# Substitutions in a minibinder against ribosomal protein bL21

The target is large ribosomal subunit protein bL21.

Target sequence: MYAIIKTGGKQIKVEEGQTVYIEKLAAEAGETVTFEDVLFVGGDNVKVGNPTVEGATVTAKVEKQGRAKKITVFRYKPKKNVHKKQGHRQPYTKVTIEKINA

Starting binder sequence: SQYERFFALQLREYDDIDDAVETIVVVLEEEEAAREAFRRYFRRYARETGRYDEVIRALRRQAERASPATRAVLLRTAAEIARDQ

Co-folded model of the target and the binder:
Amino acid sequence: MYAIIKTGGKQIKVEEGQTVYIEKLAAEAGETVTFEDVLFVGGDNVKVGNPTVEGATVTAKVEKQGRAKKITVFRYKPKKNVHKKQGHRQPYTKVTIEKINA
Amino acid sequence: SQYERFFALQLREYDDIDDAVETIVVVLEEEEAAREAFRRYFRRYARETGRYDEVIRALRRQAERASPATRAVLLRTAAEIARDQ
């Protein structure tokens, strides 16, 4: 059984016991979080949201807050040099999926 | 079919067909039963919207990273849409 959830404006596939990296949440390591925006539940009993699956949730434990490795980004500015390097490290939250309640 | 409702949701949610197809492929990799619904839906979608070339490119791009079975579905569907054009 798996679910597709929407969090931080992104859709991700999750399974119970899986560790995933998601858009940063305001939560501390060790906290349990509940995702309510479940769009799809797959496996033996498929459920499709309209737009969410009513009553479905996913619980997860926050493992840590972190930032991705540094990357180089380019930005465009009218009437200026359009090739300017910037360092960026994307914030993320590492979670372990505890239960899919569907 | 319920899979078609999911496909429609993704195409409505995302401005870019590539992003919608990427999410739909997650389901194709897990649900064999979704494959026929996918083929029928995207042929109809391309015909009804006229977005043949855009759909074909999206399917081919996603096929580059798909499993062999899902790749076959994506490429077959793209070929059928090209023939419909």

Nothing here has been tested at the bench; all structures and effects on binding are computational predictions.

## 1. E13Y/T23V

Relative to the starting binder, E13Y/T23V is computed to be favorable. In binder helix 1, Glu13 gives up a salt bridge to target Lys6, and Tyr13 packs against that lysine instead. In helix 2, Val23 keeps the threonine's contact with target Gln11 without the hydroxyl. Both changes may suit the nonpolar stems of these long target side chains. This design becomes the template for further substitutions.

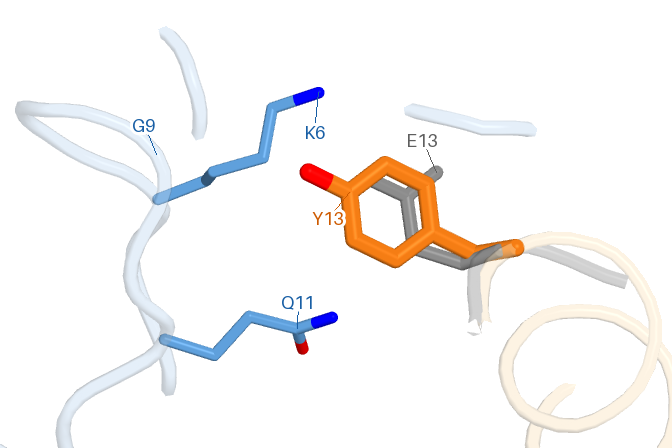
E13Y with target Lys6, Gly9 and Gln11, showing the old side chain in gray, the new in orange and target residues in blue. Each close-up shows one of several predicted models, with close polar atoms joined by dashes; the text goes by what most predictions agree on, which may be fewer bonds.

## 2. V26M/R61D

The computed effect of V26M/R61D is unfavorable, so the template is kept. In binder helix 2, Val26 touches target Ile4 and Lys13, whereas Met26 touches only Ile4. Binder Tyr3 also loses target Val46. Position 61, in helix 4, has no stable target contact, but its charge reversal could matter indirectly.

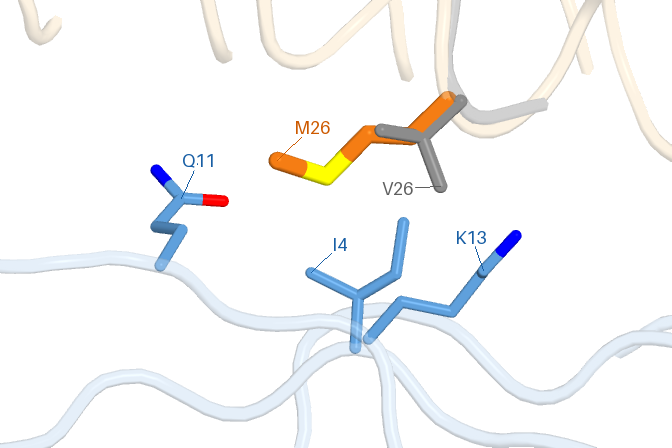
V26M with target Ile4, Gln11 and Lys13.

## 3. Y14R/E30A

Y14R/E30A is computed to be strongly unfavorable and is discarded. In binder helix 2, Ala30 still meets target Tyr2 but lacks the packing and salt bridge that Glu30 makes with target Lys13. Binder loop residue 14 only grazes the target as either tyrosine or arginine. The lost charge pair is a plausible cause, although binder Phe6, Leu9 and Gln10 also lose contacts.

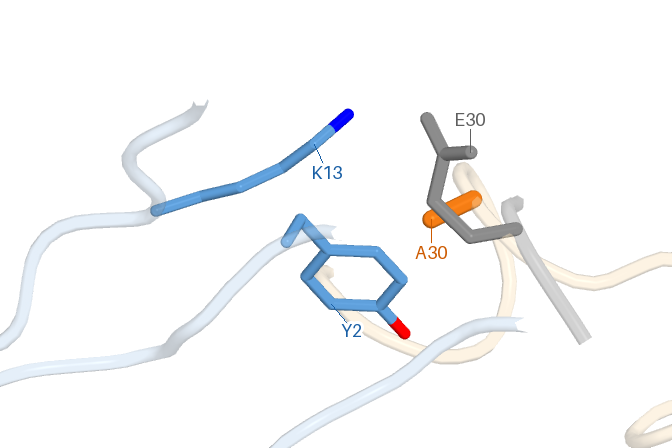
E30A beside target Tyr2 and Lys13.

## 4. Y3L/L9E/Y14F

Combining Y3L/L9E/Y14F gives a markedly unfavorable prediction, and the template stands. The binder cannot be placed reliably, so only the old contacts offer clues. In helix 1, Tyr3 lies against target Phe40 and Val46, and Leu9 against target Pro51. Removing a ring and introducing a charge probably suit these nonpolar surfaces poorly.

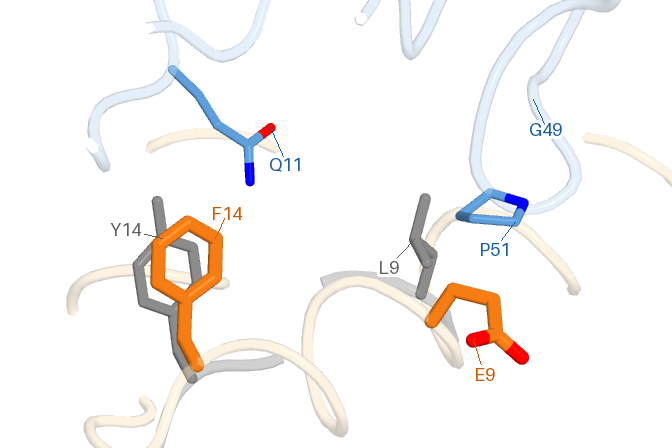
Y14F and L9E overlaid on the template's pose, with target Gln11, Gly49 and Pro51.

## 5. Y3F/R5W/F6I/Q10L

This design, Y3F/R5W/F6I/Q10L, is computed to be highly unfavorable and is dropped. Its binding geometry is uncertain. In the template's helix 1, Phe6 sits among target Ile4, Leu39, Phe40 and Val48, while Arg5 and Gln10 hydrogen-bond to the target's Val48 backbone and Gln11, respectively. The hydrophobic replacements may reproduce neither the ring's fit nor these bonds.

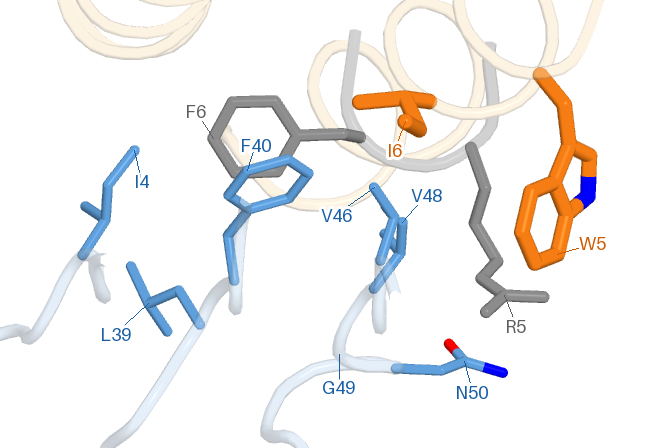
F6I and R5W with target residues including Ile4, Leu39, Phe40 and Val48.

## 6. F6A/Y14S/E30F/E31S

For F6A/Y14S/E30F/E31S, the computed outcome is very unfavorable, leaving the template unchanged. No dependable model of the complex emerges. The binder loses the Phe6 ring, the Glu30 charge that pairs with target Lys13, and the Glu31 loop side chain that hydrogen-bonds to target Tyr2 and the Gly43 backbone. Any of these losses could contribute.

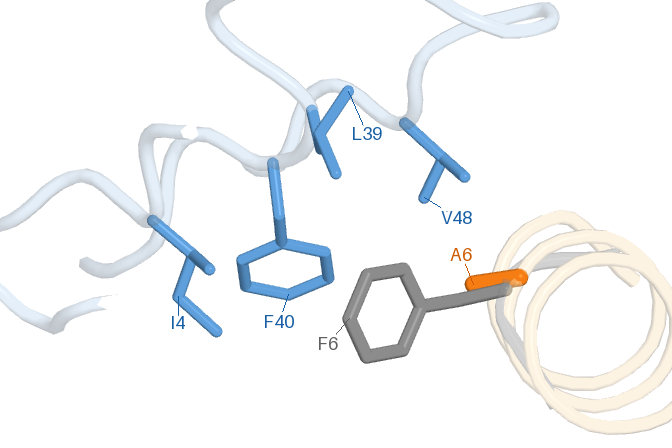
F6A superimposed on the template's pose, with target Ile4, Leu39, Phe40 and Val48.

## 7. D16E/V26M/R65G

D16E/V26M/R65G is computed to be favorable and becomes the template. Binder Met26 keeps the valine's contacts with target Ile4 and Lys13 and also reaches Ile12, while binder Gln2 gains a hydrogen bond to the target Val46 backbone. Positions 16 (loop) and 65 (helix 4) make no persistent target contact. Because V26M also appears in the unfavorable design 2, the accompanying substitutions seem to decide the outcome, in a way their contacts do not explain.

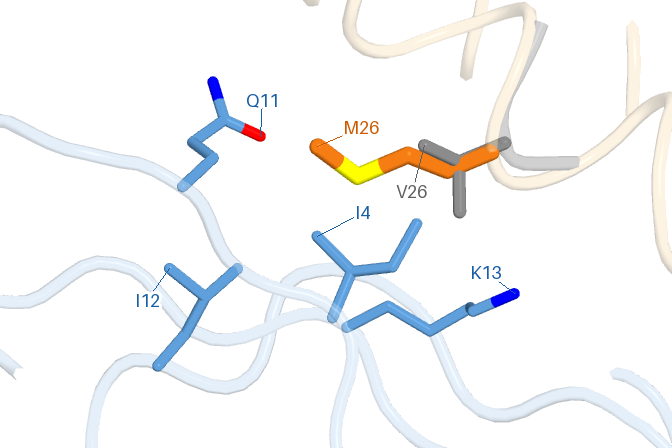
V26M with target Ile4, Gln11, Ile12 and Lys13.

## 8. Y3V/Y14L/E31V

Together, Y3V/Y14L/E31V are computed to be strongly unfavorable, and none is retained. The binder shifts, and neither new valine steadily engages the target. They are probably too short to replace Tyr3 on target Phe40 and Val46, or Glu31 at target Tyr2 and Gly43, where hydrogen bonds are also lost. Binder Leu14 gains packing on target Lys6 and Gln11, which evidently does not compensate.

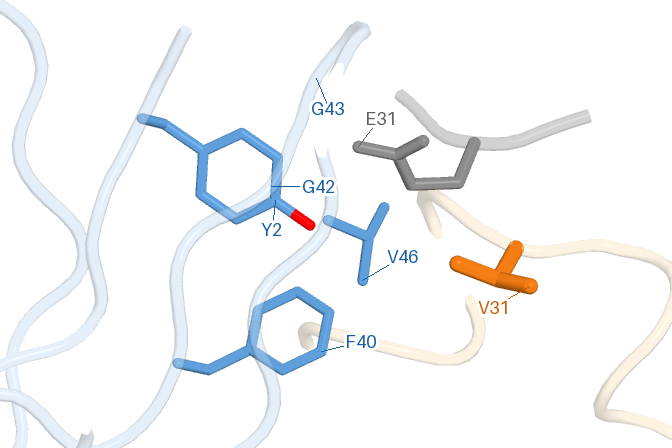
E31V with target Tyr2, Phe40, Gly42, Gly43 and Val46.

## 9. L9S/Y14F/D18E/F42M

The prediction for L9S/Y14F/D18E/F42M is favorable, and all four substitutions enter the template. Binder Ser9 stays against target Pro51, adds Asn50 and hydrogen-bonds to the Gly49 backbone, suggesting that a small polar residue fits this target loop. Binder Phe14 trades the tyrosine's hydrogen bond to target Gln11 for packing on Lys6, Gln11 and Leu39.

Positions 18 (helix 2) and 42 (helix 3) have no lasting target contact. Ser9 and Phe14 are thus the likelier contributors, though neither is isolated and Y14F does not rescue design 4.

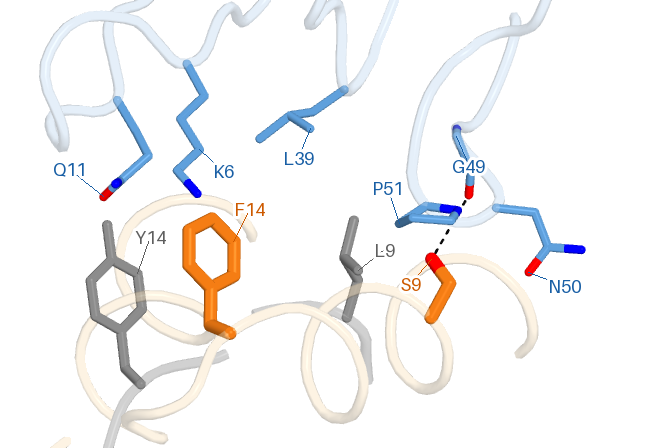
L9S and Y14F with target Lys6, Gln11, Leu39, Gly49, Asn50 and Pro51.

## 10. Q2L/Y13Q

Q2L/Y13Q is computed to be sharply unfavorable and is set aside. In the template, Tyr13 spans target Lys6, Leu39 and Pro51; Gln13 merely brushes Pro51, and binder Ser9 loses its hydrogen bond. Near the start of helix 1, Leu2 makes less contact with target Val48 than Gln2 does. The broad ring at position 13 may help seat this helix against the target loop.

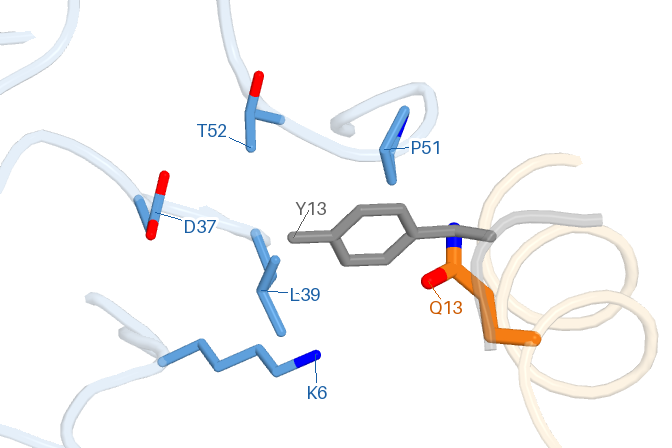
Y13Q with target residues including Lys6, Leu39 and Pro51.

## 11. F6Q/D19T/V27Y

A large unfavorable effect is computed for F6Q/D19T/V27Y, so the template remains. The binder's placement is unresolved. Gln6 puts a polar amide where phenylalanine meets target Phe40, Val48 and Gly49. In binder helix 2, Tyr27 may be too bulky for the valine's place against Phe40, while the replaced Asp19 has only a marginal contact with target Gln11.

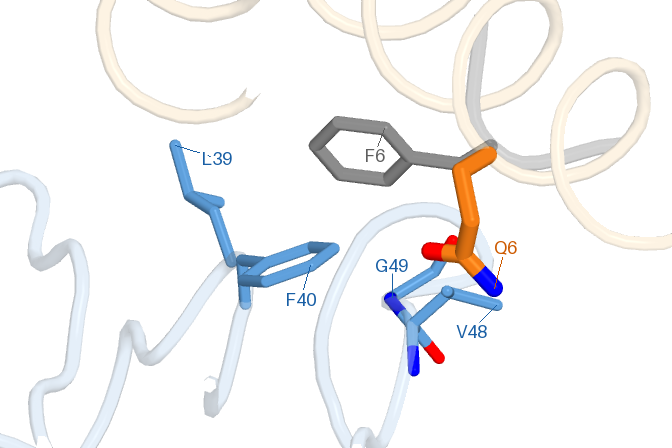
F6Q laid onto the template's pose, with target Leu39, Phe40, Val48 and Gly49.

## 12. S9W/Y13Q/V23S

S9W/Y13Q/V23S is computed to be highly unfavorable and is not carried forward. With no reliable pose, the reasons are inferred from the template. Binder Trp9 could crowd the target loop at Gly49 to Pro51, Gln13 again removes the tyrosine ring, and Ser23 offers less nonpolar surface to target Ile4, Gln11 and Leu39.

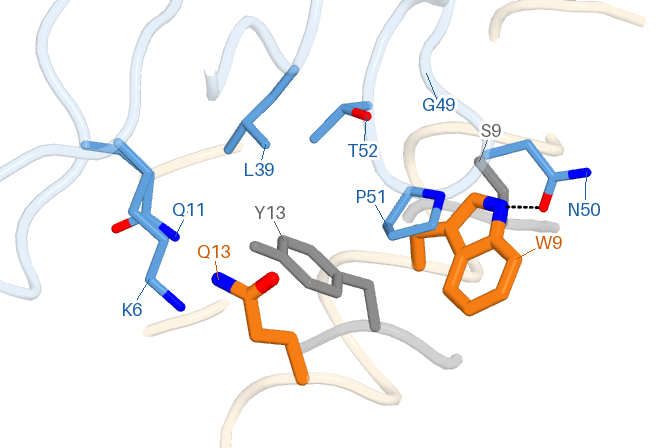
S9W and Y13Q with target residues including Lys6, Leu39, Gly49 and Pro51.

## 13. F6M/F14P

With F6M/F14P, the computed result is markedly unfavorable, and the template is retained. Binder Met6 still reaches target Phe40 and Val48 but not Gly49. Pro14 loses the phenylalanine's packing on target Lys6, Gln11 and Leu39, and its constrained backbone may also reshape the binder loop.

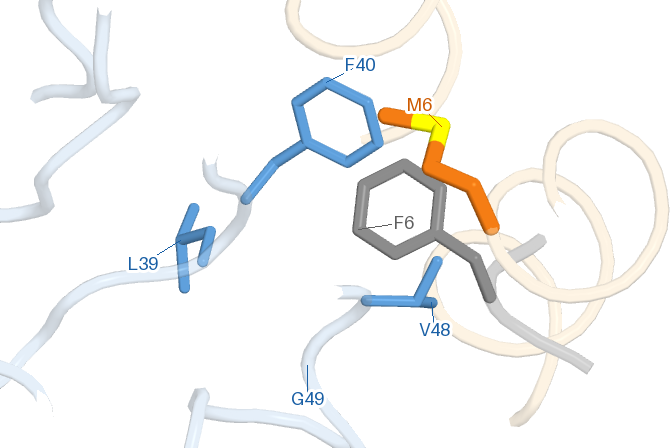
F6M with target Leu39, Phe40, Val48 and Gly49.

## 14. Q2W/Y3E/F6M/V27H

The set Q2W/Y3E/F6M/V27H is computed to be very unfavorable and is rejected. The complex cannot be modelled with confidence. Binder Tyr3, Phe6 and Val27 all touch target Phe40 in the template, and replacing them with charged, flexible and polar side chains, respectively, probably disrupts that hydrophobic cluster.

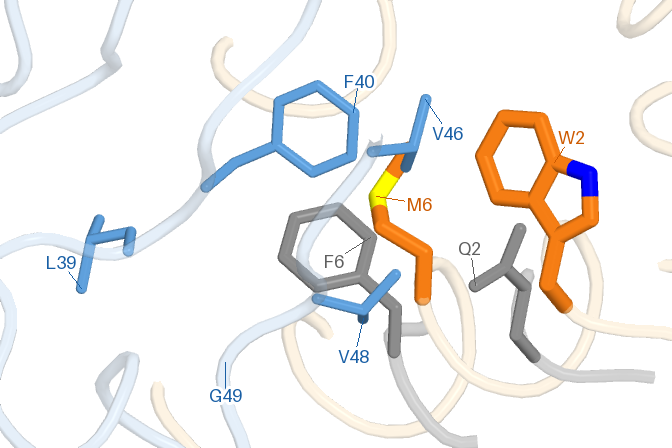
F6M and Q2W with target Leu39, Phe40, Val46, Val48 and Gly49.

## 15. F6Y/E22T

F6Y/E22T is computed to be strongly unfavorable and is not adopted. Binder Tyr6 keeps the contacts with target Phe40, Val48 and Gly49, and position 22 in helix 2 only skims target Gln11 before and after. Binder Ser9 and Val23 lose target Pro51 and Ile4, respectively. Burying a hydroxyl may be costly, but the contacts do not readily explain so large an effect.

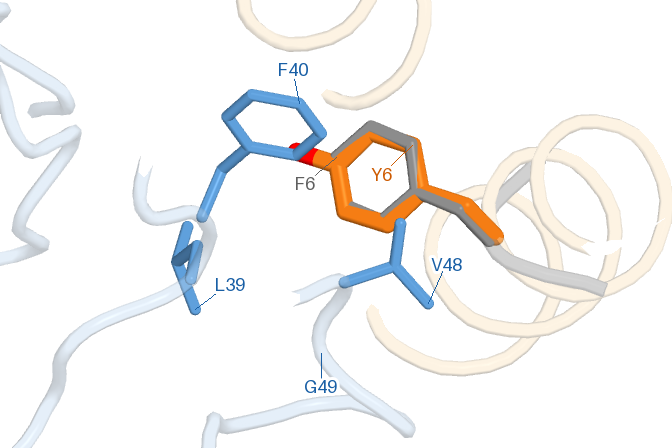
F6Y with target Leu39, Phe40, Val48 and Gly49.

## 16. F6R/F14Y/D19Y/V23W

The computed effect of F6R/F14Y/D19Y/V23W is highly unfavorable, and the template stays. No trustworthy binding arrangement is found. Binder Arg6 would bring a charge against target Phe40 and Val48, and Trp23 may overfill the valine's space beside target Ile4 and Leu39. The roles of the two new tyrosines cannot be separated from these changes.

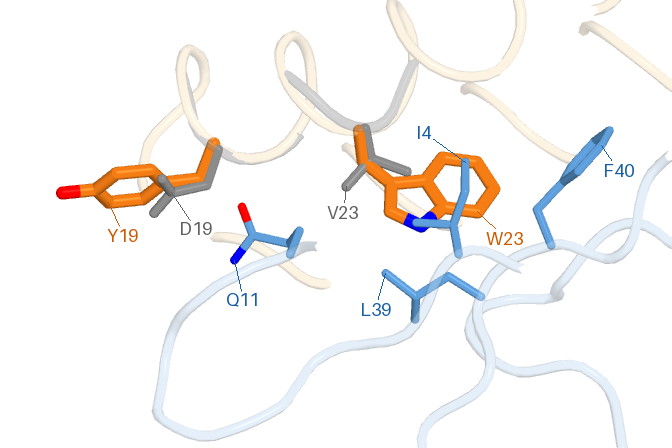
V23W and D19Y overlaid on the template's pose, with target Ile4, Gln11, Leu39 and Phe40.

## Final design and target preferences

Design 9 is the best overall. It carries L9S/E13Y/Y14F/D16E/D18E/T23V/V26M/F42M/R65G, has a confidently modelled interface, and is computed to be far more favorable than the starting binder.

Final sequence: SQYERFFASQLRYFDEIEDAVEVIVMVLEEEEAAREAFRRYMRRYARETGRYDEVIRALRRQAEGASPATRAVLLRTAAEIARDQ

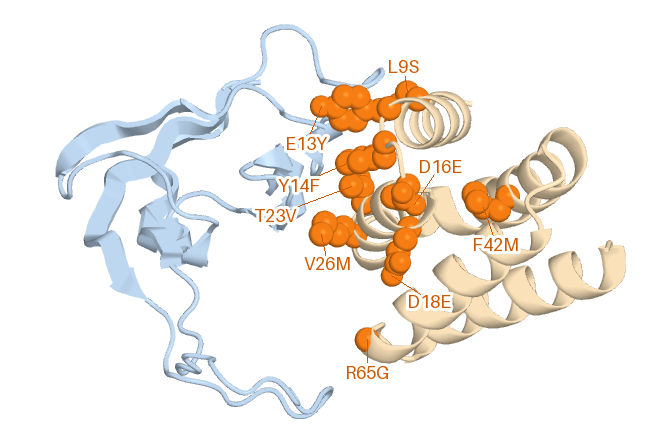
The final complex, with the target in pale blue, the binder in pale orange and side chains that differ from the start as orange spheres.

The predictions favor a hydrophobic cluster of binder Tyr3, Phe6 and Val27 around target Phe40. Beside it, they favor aromatic rings at binder positions 13 and 14 over target Lys6 and Leu39, and a compact nonpolar residue at 23 against target Ile4 and Leu39. Methionine fits at 26, though its benefit is uncertain. The preferred polar contacts run from binder Ser9 and Gln10 to the backbone of target Gly49 and Pro51, and from binder Glu30 and Glu31 to target Lys13 and Tyr2, respectively.

The predictions argue against replacing binder Tyr3 or Phe6, even conservatively, and against removing the glutamates at 30 and 31. They also disfavor bulk at 9, 23 or 27, glutamate at 9, glutamine at 13, proline at 14 and serine at 23. Every design changes several residues, so these preferences for individual positions remain inferences.